# Mutating a nanobody against a bacterial PfkB carbohydrate kinase domain protein

The target is a bacterial carbohydrate kinase PfkB domain-containing protein.

Target sequence: MKVACFTVATMDYFPQQRRHFPGGNALNQAVRFSDLGLESAFIGAVGTDSAGDTIQSLFEKRHVDTSHMYRLPGATANNQLVNDESGERFGVEGTWTGGVYDEFTMSEADWDHIASFELWSTHADGKHYETALERKSTSNFLVVDFLHFNTYELLLKGRDTVDIAYFGGVPEQQKELEKLSRDFPGVIVLTLGAKGSIAIRDGETFYQPALPLDKVVDTTGCGDAFQSGFTTRYIASRNIQKSLMQGAEMGRKAAMNYGGIQ

Starting nanobody, numbered sequentially along the chain: QVQLVESGGGLVQAGGSLRLSCTASGYTVKDSAMAWYRQAPGKERELVAAIYGLGYKSYADSVKGRFTISRDNTKNTVSLQMDSLKPEDTAVYYCNALTSFGGSGVPRRFWGQGTQVTVSS

The two are predicted to dock like this:
Amino acid sequence: MKVACFTVATMDYFPQQRRHFPGGNALNQAVRFSDLGLESAFIGAVGTDSAGDTIQSLFEKRHVDTSHMYRLPGATANNQLVNDESGERFGVEGTWTGGVYDEFTMSEADWDHIASFELWSTHADGKHYETALERKSTSNFLVVDFLHFNTYELLLKGRDTVDIAYFGGVPEQQKELEKLSRDFPGVIVLTLGAKGSIAIRDGETFYQPALPLDKVVDTTGCGDAFQSGFTTRYIASRNIQKSLMQGAEMGRKAAMNYGGIQ
Amino acid sequence: QVQLVESGGGLVQAGGSLRLSCTASGYTVKDSAMAWYRQAPGKERELVAAIYGLGYKSYADSVKGRFTISRDNTKNTVSLQMDSLKPEDTAVYYCNALTSFGGSGVPRRFWGQGTQVTVSS
Repeated sequence: MKVACFTVATMDYFPQQRRHFPGGNALNQAVRFSDLGLESAFIGAVGTDSAGDTIQSLFEKRHVDTSHMYRLPGATANNQLVNDESGERFGVEGTWTGGVYDEFTMSEADWDHIASFELWSTHADGKHYETALERKSTSNFLVVDFLHFNTYELLLKGRDTVDIAYFGGVPEQQKELEKLSRDFPGVIVLTLGAKGSIAIRDGETFYQPALPLDKVVDTTGCGDAFQSGFTTRYIASRNIQKSLMQGAEMGRKAAMNYGGIQ
Repeated sequence: QVQLVESGGGLVQAGGSLRLSCTASGYTVKDSAMAWYRQAPGKERELVAAIYGLGYKSYADSVKGRFTISRDNTKNTVSLQMDSLKPEDTAVYYCNALTSFGGSGVPRRFWGQGTQVTVSS
């Protein structure tokens, strides 16, 4: 099974640990899907800087196809991240730099390349999401990270096209997403950190408690790890409850380490 | 750049009322999750009230029935109506947004500078 992950890759700095780690939704998904045995490709841009070199070396080591990854003049996208006492990570205000990521737009050749890929994975920021809705065919399975607390307008734009919609949030959103699920044929998944996870389809709700662990180190990439686990099991089995369990296992593993990928 | 600016704090006697307002710039409050936190001297910052995408609201147990969060999309503001105030409500009140803004997929917390509420007995 071939998967295309697009387009964000970052080098994240953790000032509390004075360390850099690769990150970003598409980078994390591409690596996680490759580790799960899929033919994984990353489509996007990194800079001609040392962060770009590190990301390219990571993808090569982890068997991610980089034939449509571009080395552009400028900086690789970067961020500073901090963790609270529970290990949840947050971007430091004013430190996001999109660099070449902000300037990059997938070409016709990039879209043509992934047209036959069975799985598309991206996030909903309006940059490539709407084009993915236009280009997706019945041969593609589309999973989208709607991030934390985005407006539900973007979800509804994708209601006939998005197969799995991922949200991070809080239990109070469950009622909102149950209501929306009746106008969204795909599966809606809500991750709740320490309170576990929920999947919703046509008003029916499935619950997975968080798996035990001794210490949360960093939640960076926990959502992305959960998504890769859920997506892979769901495609193979169409069993929502088993997919929640595999998502929870992958999220637990990620929470014990700093950065999205080590 | 996201900026959140609180107003409406002040000194009030117990049993009185105040209305806090939070105006956002560089961030749209429509259909977004917004929250009020407070921090009393020597205590950790605690969640007071939140409003979510479709207008669902949540409150800390200590303020239920006394505080009301609301959103005005035309003014790009979130408000906290505080009634039946108690000395225990004395704190700096902060407006907060939690979103995965900026394309990285990482949640970001945006805080206002805070507004002081002092409730005298």

All structures and effects on binding described here are computed predictions, not measurements.

## Phe110Ala

Phe110Ala in the nanobody is predicted to give a far poorer binder than the starting design, which is our first reference. Phe110 sits in CDR3 and lays its ring against the target's Glu93. With only a methyl group left there, the nanobody can no longer be placed on the target with confidence, so there are no new contacts to read. The ring may support the CDR3 loop as well as touch the target, which would account for so large a loss. We keep the phenylalanine.

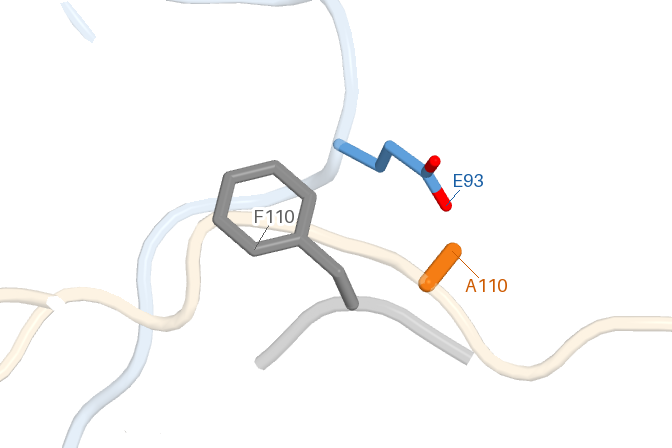
Phe110Ala, overlaid on the reference pose, with the old side chain in gray, the new one in orange and the target's Glu93 in blue. Only one of the repeated predictions is pictured each time, with dashes for its possible hydrogen bonds; the text goes by what most predictions agree on, which may be fewer bonds.

## Arg109Met

The Arg109Met mutant is predicted to bind more weakly than the reference. Arg109, also in CDR3, rests against the target's Phe90. Methionine is long and hydrophobic enough to suit an aromatic partner in principle, but the mutant yields no reliable binding geometry. My inference is that the charged guanidinium group matters, since it can both stack on rings and pair with acids. Arg109 stays.

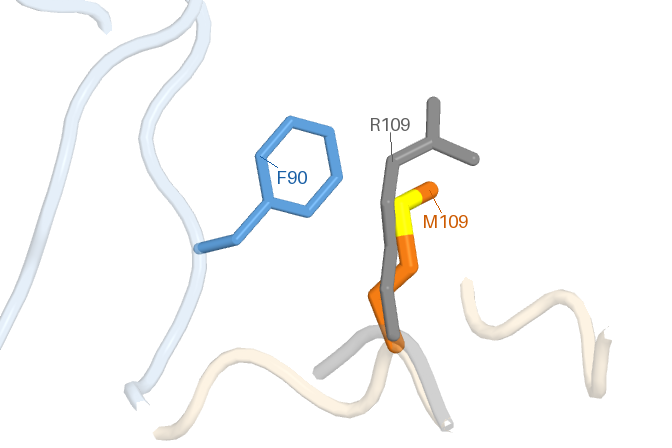
Arg109Met, superimposed on the reference pose beside the target's Phe90.

## Leu98Ile

The binder with Leu98Ile is a stronger predicted hit than the reference. Both side chains sit at the base of CDR3 and contact the target's Phe90, so the visible differences lie elsewhere. The backbone of binder Gly103 gains a hydrogen bond to the target's Tyr101, and that of binder Gly105 gains one to the target's Asp125. Meanwhile, binder Asp31 and Ser100 lose their packing against the target's Thr151 and Leu147, respectively.

Isoleucine branches closer to the backbone than leucine does, and it may nudge the loop into a better position for hydrogen bonding while preserving the hydrophobic contact. This mutant becomes the reference.

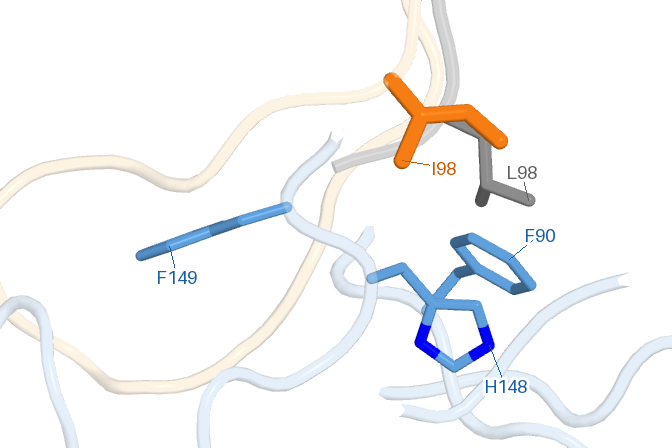
Leu98Ile with the target's Phe90, His148 and Phe149.

## Ser100Phe

After Ser100Phe, the predicted affinity for the target is much lower. In the current reference, this CDR3 serine hydrogen-bonds to the target's Asp125 and fits against both that residue and Phe149. Phenylalanine has no hydroxyl to offer the carboxylate, and its ring lies against the target's Leu147 and His148 instead.

The disturbance spreads. Binder Gly53 loses its backbone hydrogen bond to the target's Glu176, binder Pro107 leaves His148, and binder Arg109 loses a salt bridge that it makes to the target's Asp84 in the reference. A new contact between binder Tyr56 and the target's Glu172 does not compensate. The bulky ring probably shifts the way the nanobody sits, and we retain the serine.

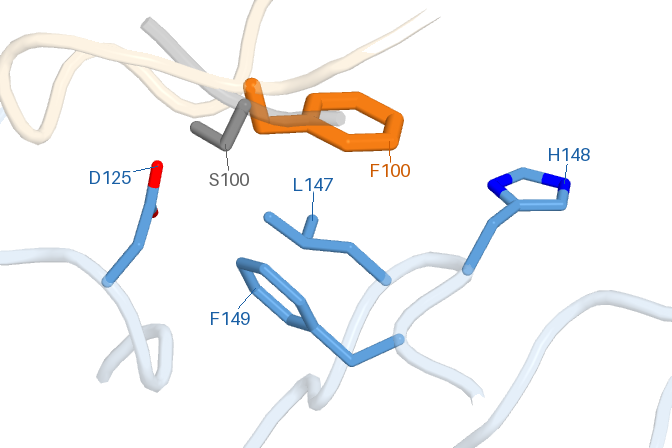
Ser100Phe among the target's Asp125, Leu147, His148 and Phe149.

## Gly103Thr

Gly103Thr makes what is expected to be a far poorer binder than the reference. Gly103, in the middle of CDR3, uses its backbone to hydrogen-bond with the target's Tyr101 and His123. Threonine loses those bonds and only grazes the target's Trp96 and His123, and the nearby bond from binder Gly105 to the target's Asp125 goes too. The loop seems to need the close approach or backbone freedom that glycine allows and a branched side chain restricts. The mutation is dropped.

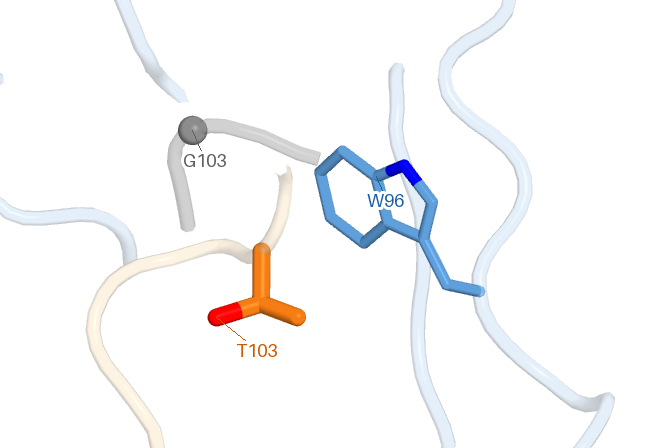
Gly103Thr near the target's Trp96, with the reference binder overlaid on the mutant's pose.

## Gly53Ala

With Gly53Ala, the nanobody is modelled as binding more weakly than the reference. This CDR2 position keeps its backbone hydrogen bond to the target's Glu176, and the new methyl group even reaches the target's Tyr152. Over in CDR3, however, Gly105 loses its bond to the target's Asp125. A small addition in one loop may alter how the other is seated, although the local contacts alone do not explain the loss. Gly53 is kept.

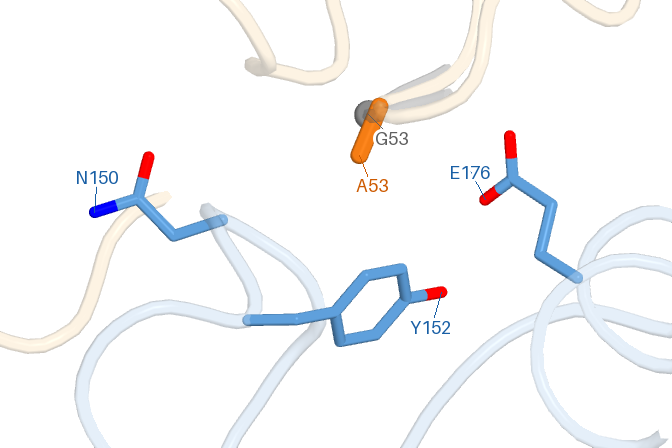
Gly53Ala with the target's Asn150, Tyr152 and Glu176.

## Ser104Tyr

The binder carrying Ser104Tyr comes out as a weaker predicted hit than the reference. Ser104 in CDR3 lies against the target's Trp96, and tyrosine does the same. Binder Asp31 regains its contact with the target's Thr151, and the target's Phe149 now touches binder Ile98 in place of Ser100. Once again, the bond between binder Gly105 and the target's Asp125 disappears. I suspect that accommodating the ring displaces the loop, at a cost greater than any benefit of pairing two aromatics. The reference is unchanged.

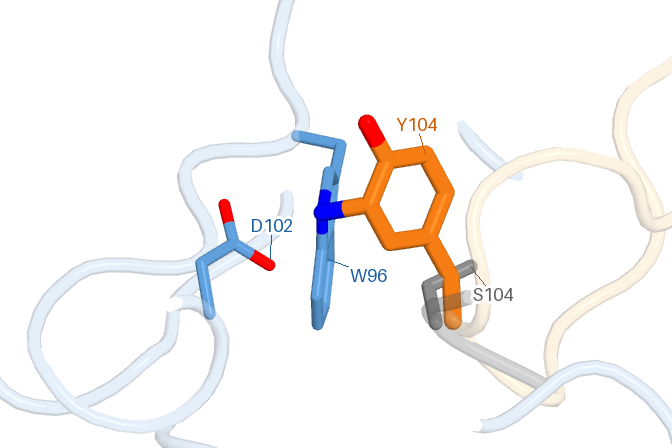
Ser104Tyr beside the target's Trp96 and Asp102.

## Leu54Arg

After Leu54Arg, the computed affinity falls sharply. Leu54 in CDR2 nestles against the target's Tyr152, Glu176 and Leu180, while its backbone hydrogen-bonds to Glu176. An arginine near a glutamate might look attractive, but no trustworthy complex emerges for this mutant. The likely reason is that the tyrosine and leucine form a hydrophobic patch, where a long, charged side chain is costly to bury. Leucine stays.

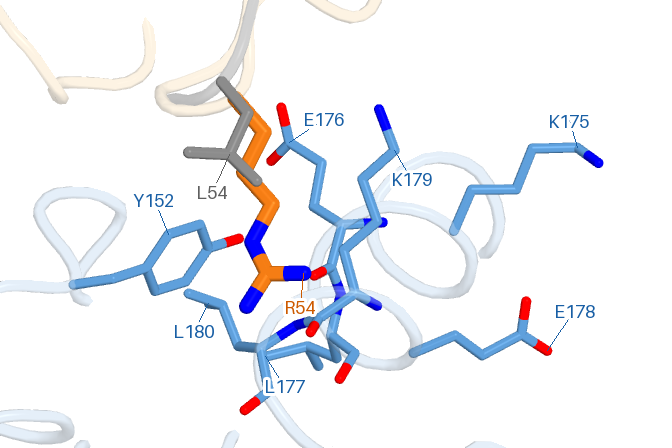
Leu54Arg, placed on the reference pose, with the target's Tyr152 and the stretch from Lys175 to Leu180.

## Arg108Tyr

Arg108Tyr in CDR3 is predicted to make a better binder than the reference. The arginine hydrogen-bonds to the target's Asn79 and to the backbone of Val92, and it leans on Gly91 and Trp96. In this mutant's model, tyrosine gives up those bonds and the tryptophan contact to lie along the target's Gly91, Val92 and Glu93.

A flat, fairly rigid ring may cover this stretch more economically than a flexible, charged side chain that must shed water to bind. Tyr108 joins Ile98 in the new reference.

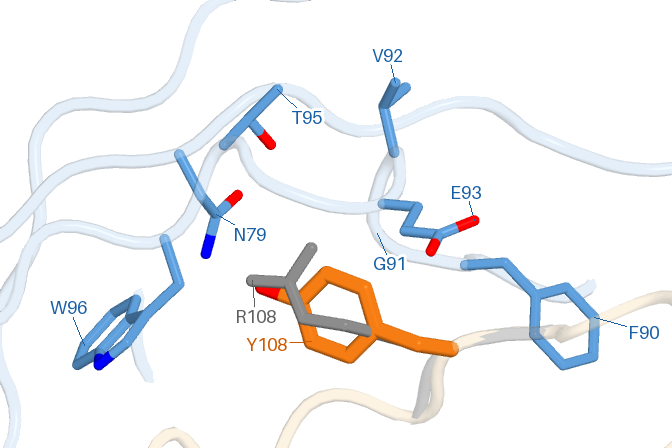
Arg108Tyr with the target's Asn79, Trp96 and the segment from Phe90 to Glu93.

## Ser32Asn

The Ser32Asn mutant is expected to bind about as strongly as the reference. Ser32 in CDR1 only brushes the target's Asn150, and asparagine does no more. Exchanging small polar residues at the rim of the interface appears to matter little, and the mutation is not carried forward.

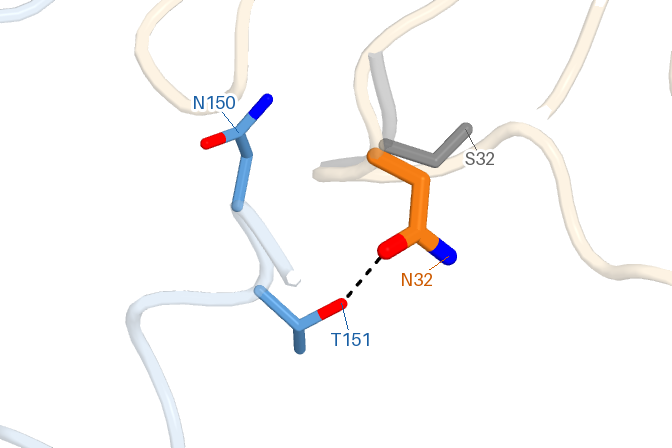
Ser32Asn next to the target's Asn150 and Thr151.

## Ala33Trp

The binder with Ala33Trp is a far weaker predicted hit than the reference. Ala33 in CDR1 makes a backbone hydrogen bond to the target's Asn150. Tryptophan loses it and, for all its size, makes only glancing contact with the target's Phe149. CDR2 suffers as well: Tyr52 comes away from the target's Val170, Gly53 loses its bond to the target's Glu176, and Leu54 leaves the target's Tyr152. The indole probably acts as a wedge that disturbs the neighbouring loop. We keep the alanine.

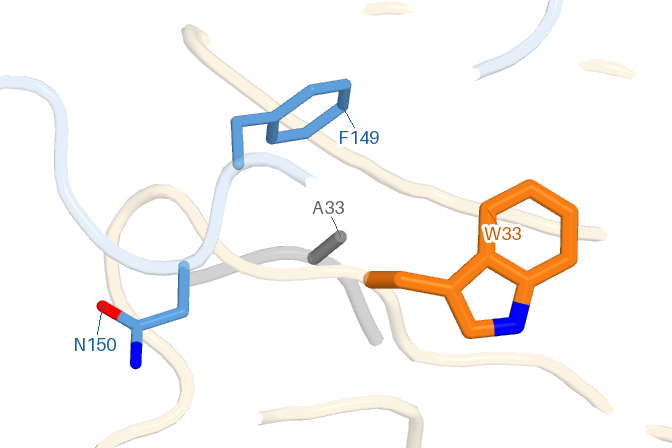
Ala33Trp with the target's Phe149 and Asn150.

## Ser58Lys

After Ser58Lys, the predicted affinity is essentially the same. Ser58 in CDR2 touches the target's Glu172, and lysine keeps that contact while adding a salt bridge to the same residue. Surface ion pairs often earn little, because both partners are already well solvated and the lysine must give up mobility. That may be the case here, and the reference retains serine.

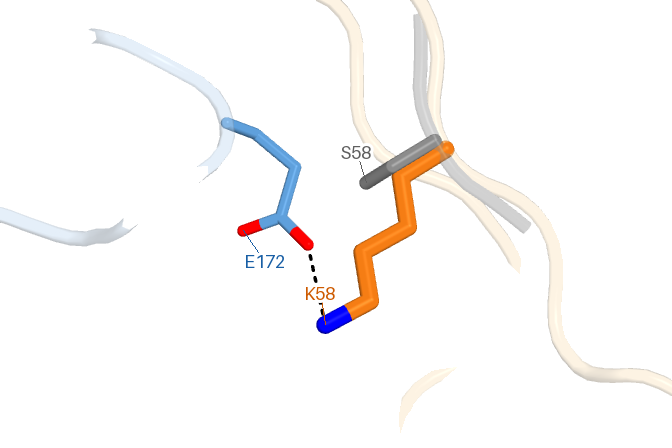
Ser58Lys beside the target's Glu172.

## Tyr52Ser

Tyr52Ser is modelled as a poorer binder than the reference. The ring of Tyr52 in CDR2 covers the target's Val170 and Glu172. Serine instead touches the target's Tyr152 and hydrogen-bonds to Glu176, while binder Gly53 finds a new backbone partner in the target's Asn150. The price is that the backbones of binder Gly53, Leu54 and Gly55 all let go of Glu176. I read the tyrosine as both a packing residue and a prop that holds the turn around that carboxylate. It stays in place.

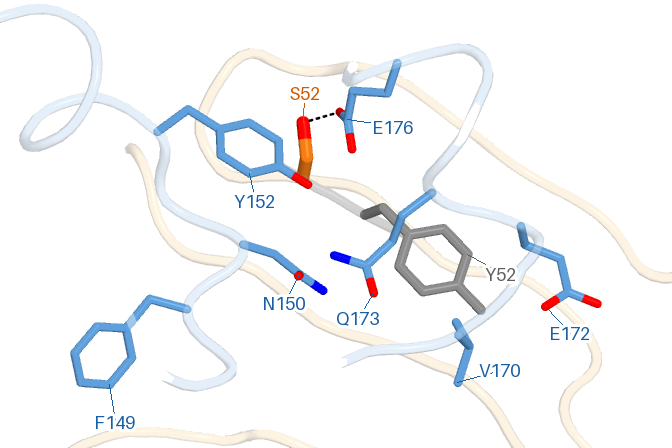
Tyr52Ser with target residues including Asn150, Tyr152, Val170, Glu172 and Glu176.

## Phe101Val

With Phe101Val, the nanobody is predicted to bind more strongly than the reference. The binder's Phe101, in CDR3, hardly reaches the target's Trp96, whereas the smaller valine packs properly against it. No other contact is seen to change, so the simplest interpretation is that a compact, branched side chain fits this surface of the indole better. Val101 is carried forward with Ile98 and Tyr108.

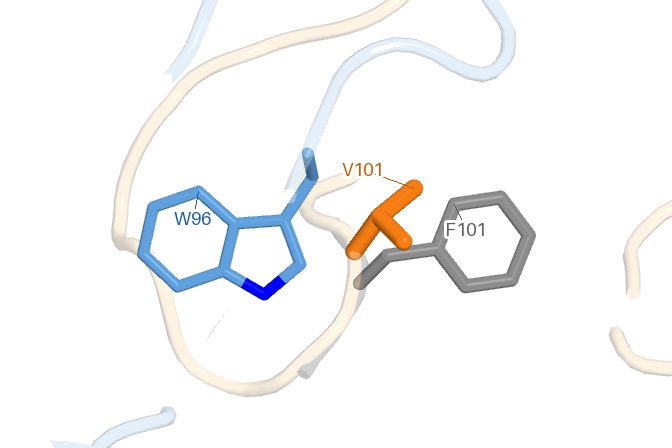
Phe101Val beside the target's Trp96.

## Gly53Tyr

The binder carrying Gly53Tyr is a weaker predicted hit than the reference. On contacts alone this is surprising. The CDR2 backbone still bonds to the target's Glu176, and tyrosine adds a hydrogen bond to the backbone of the target's His148 while lying against Phe149, Asn150, Tyr152 and Gln173. Since alanine also fares worse here, the turn may prefer a backbone conformation that comes most easily to glycine. The mutation is not kept.

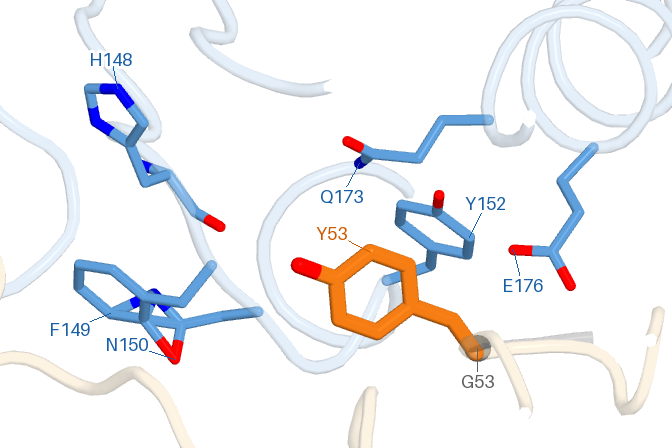
Gly53Tyr among the target's His148, Phe149, Asn150, Tyr152, Gln173 and Glu176.

## Leu98Ile/Phe101Val/Arg108Tyr

The best design overall is Leu98Ile/Phe101Val/Arg108Tyr, with every mutation in CDR3. It is predicted to bind far better than the starting nanobody, though confidence in its modelled interface is only moderate.

Final sequence: QVQLVESGGGLVQAGGSLRLSCTASGYTVKDSAMAWYRQAPGKERELVAAIYGLGYKSYADSVKGRFTISRDNTKNTVSLQMDSLKPEDTAVYYCNAITSVGGSGVPYRFWGQGTQVTVSS

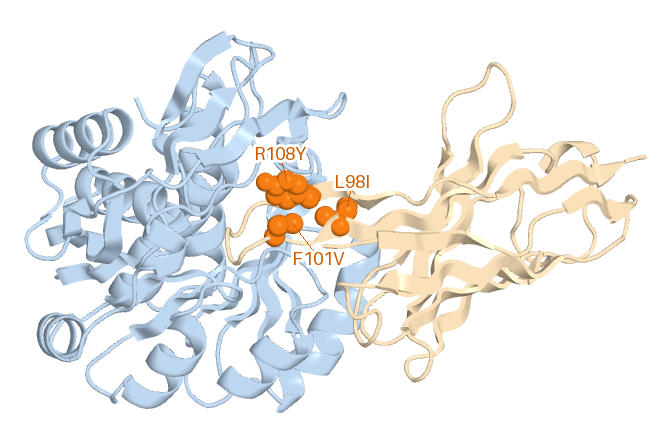
The whole complex, with the target in pale blue, the binder in pale orange and the Leu98Ile/Phe101Val/Arg108Tyr side chains as orange spheres.

## What this target wants from a binder

The predictions favor an interface carried by CDR2 and CDR3. In CDR2, the backbone from Gly53 to Tyr56 gathers around the target's Glu176. Among the residues tried, it does best with an aromatic Tyr52 over the target's Val170 and Glu172, glycine at position 53, and a hydrophobic Leu54 against the target's Tyr152 and Leu180.

In CDR3, they favor compact, branched side chains against the target's aromatics, with binder Ile98 on Phe90 and binder Val101 on Trp96. Small residues suit positions 100, 103 and 104, apparently letting the loop hydrogen-bond to the target's Tyr101, His123 and Asp125. Beyond Pro107, whose backbone pairs with the target's Gly91, larger side chains take over. Tyr108 covers the target's Gly91 to Glu93 and, in the final model, also hydrogen-bonds to Asn79. Arg109 engages the target's Asp84 and Phe90, and Phe110 supplies a ring against the target's Glu93.

The predictions argue against adding bulk at binder positions 33, 53, 100, 103 and 104, putting a positive charge at 54, removing the one at 109, or stripping the rings from 52 and 110. The polar substitutions at 32 and 58 make little difference. Above all, they favor preserving the loops' backbone hydrogen bonds, since new side-chain contacts do not pay here when those bonds are lost.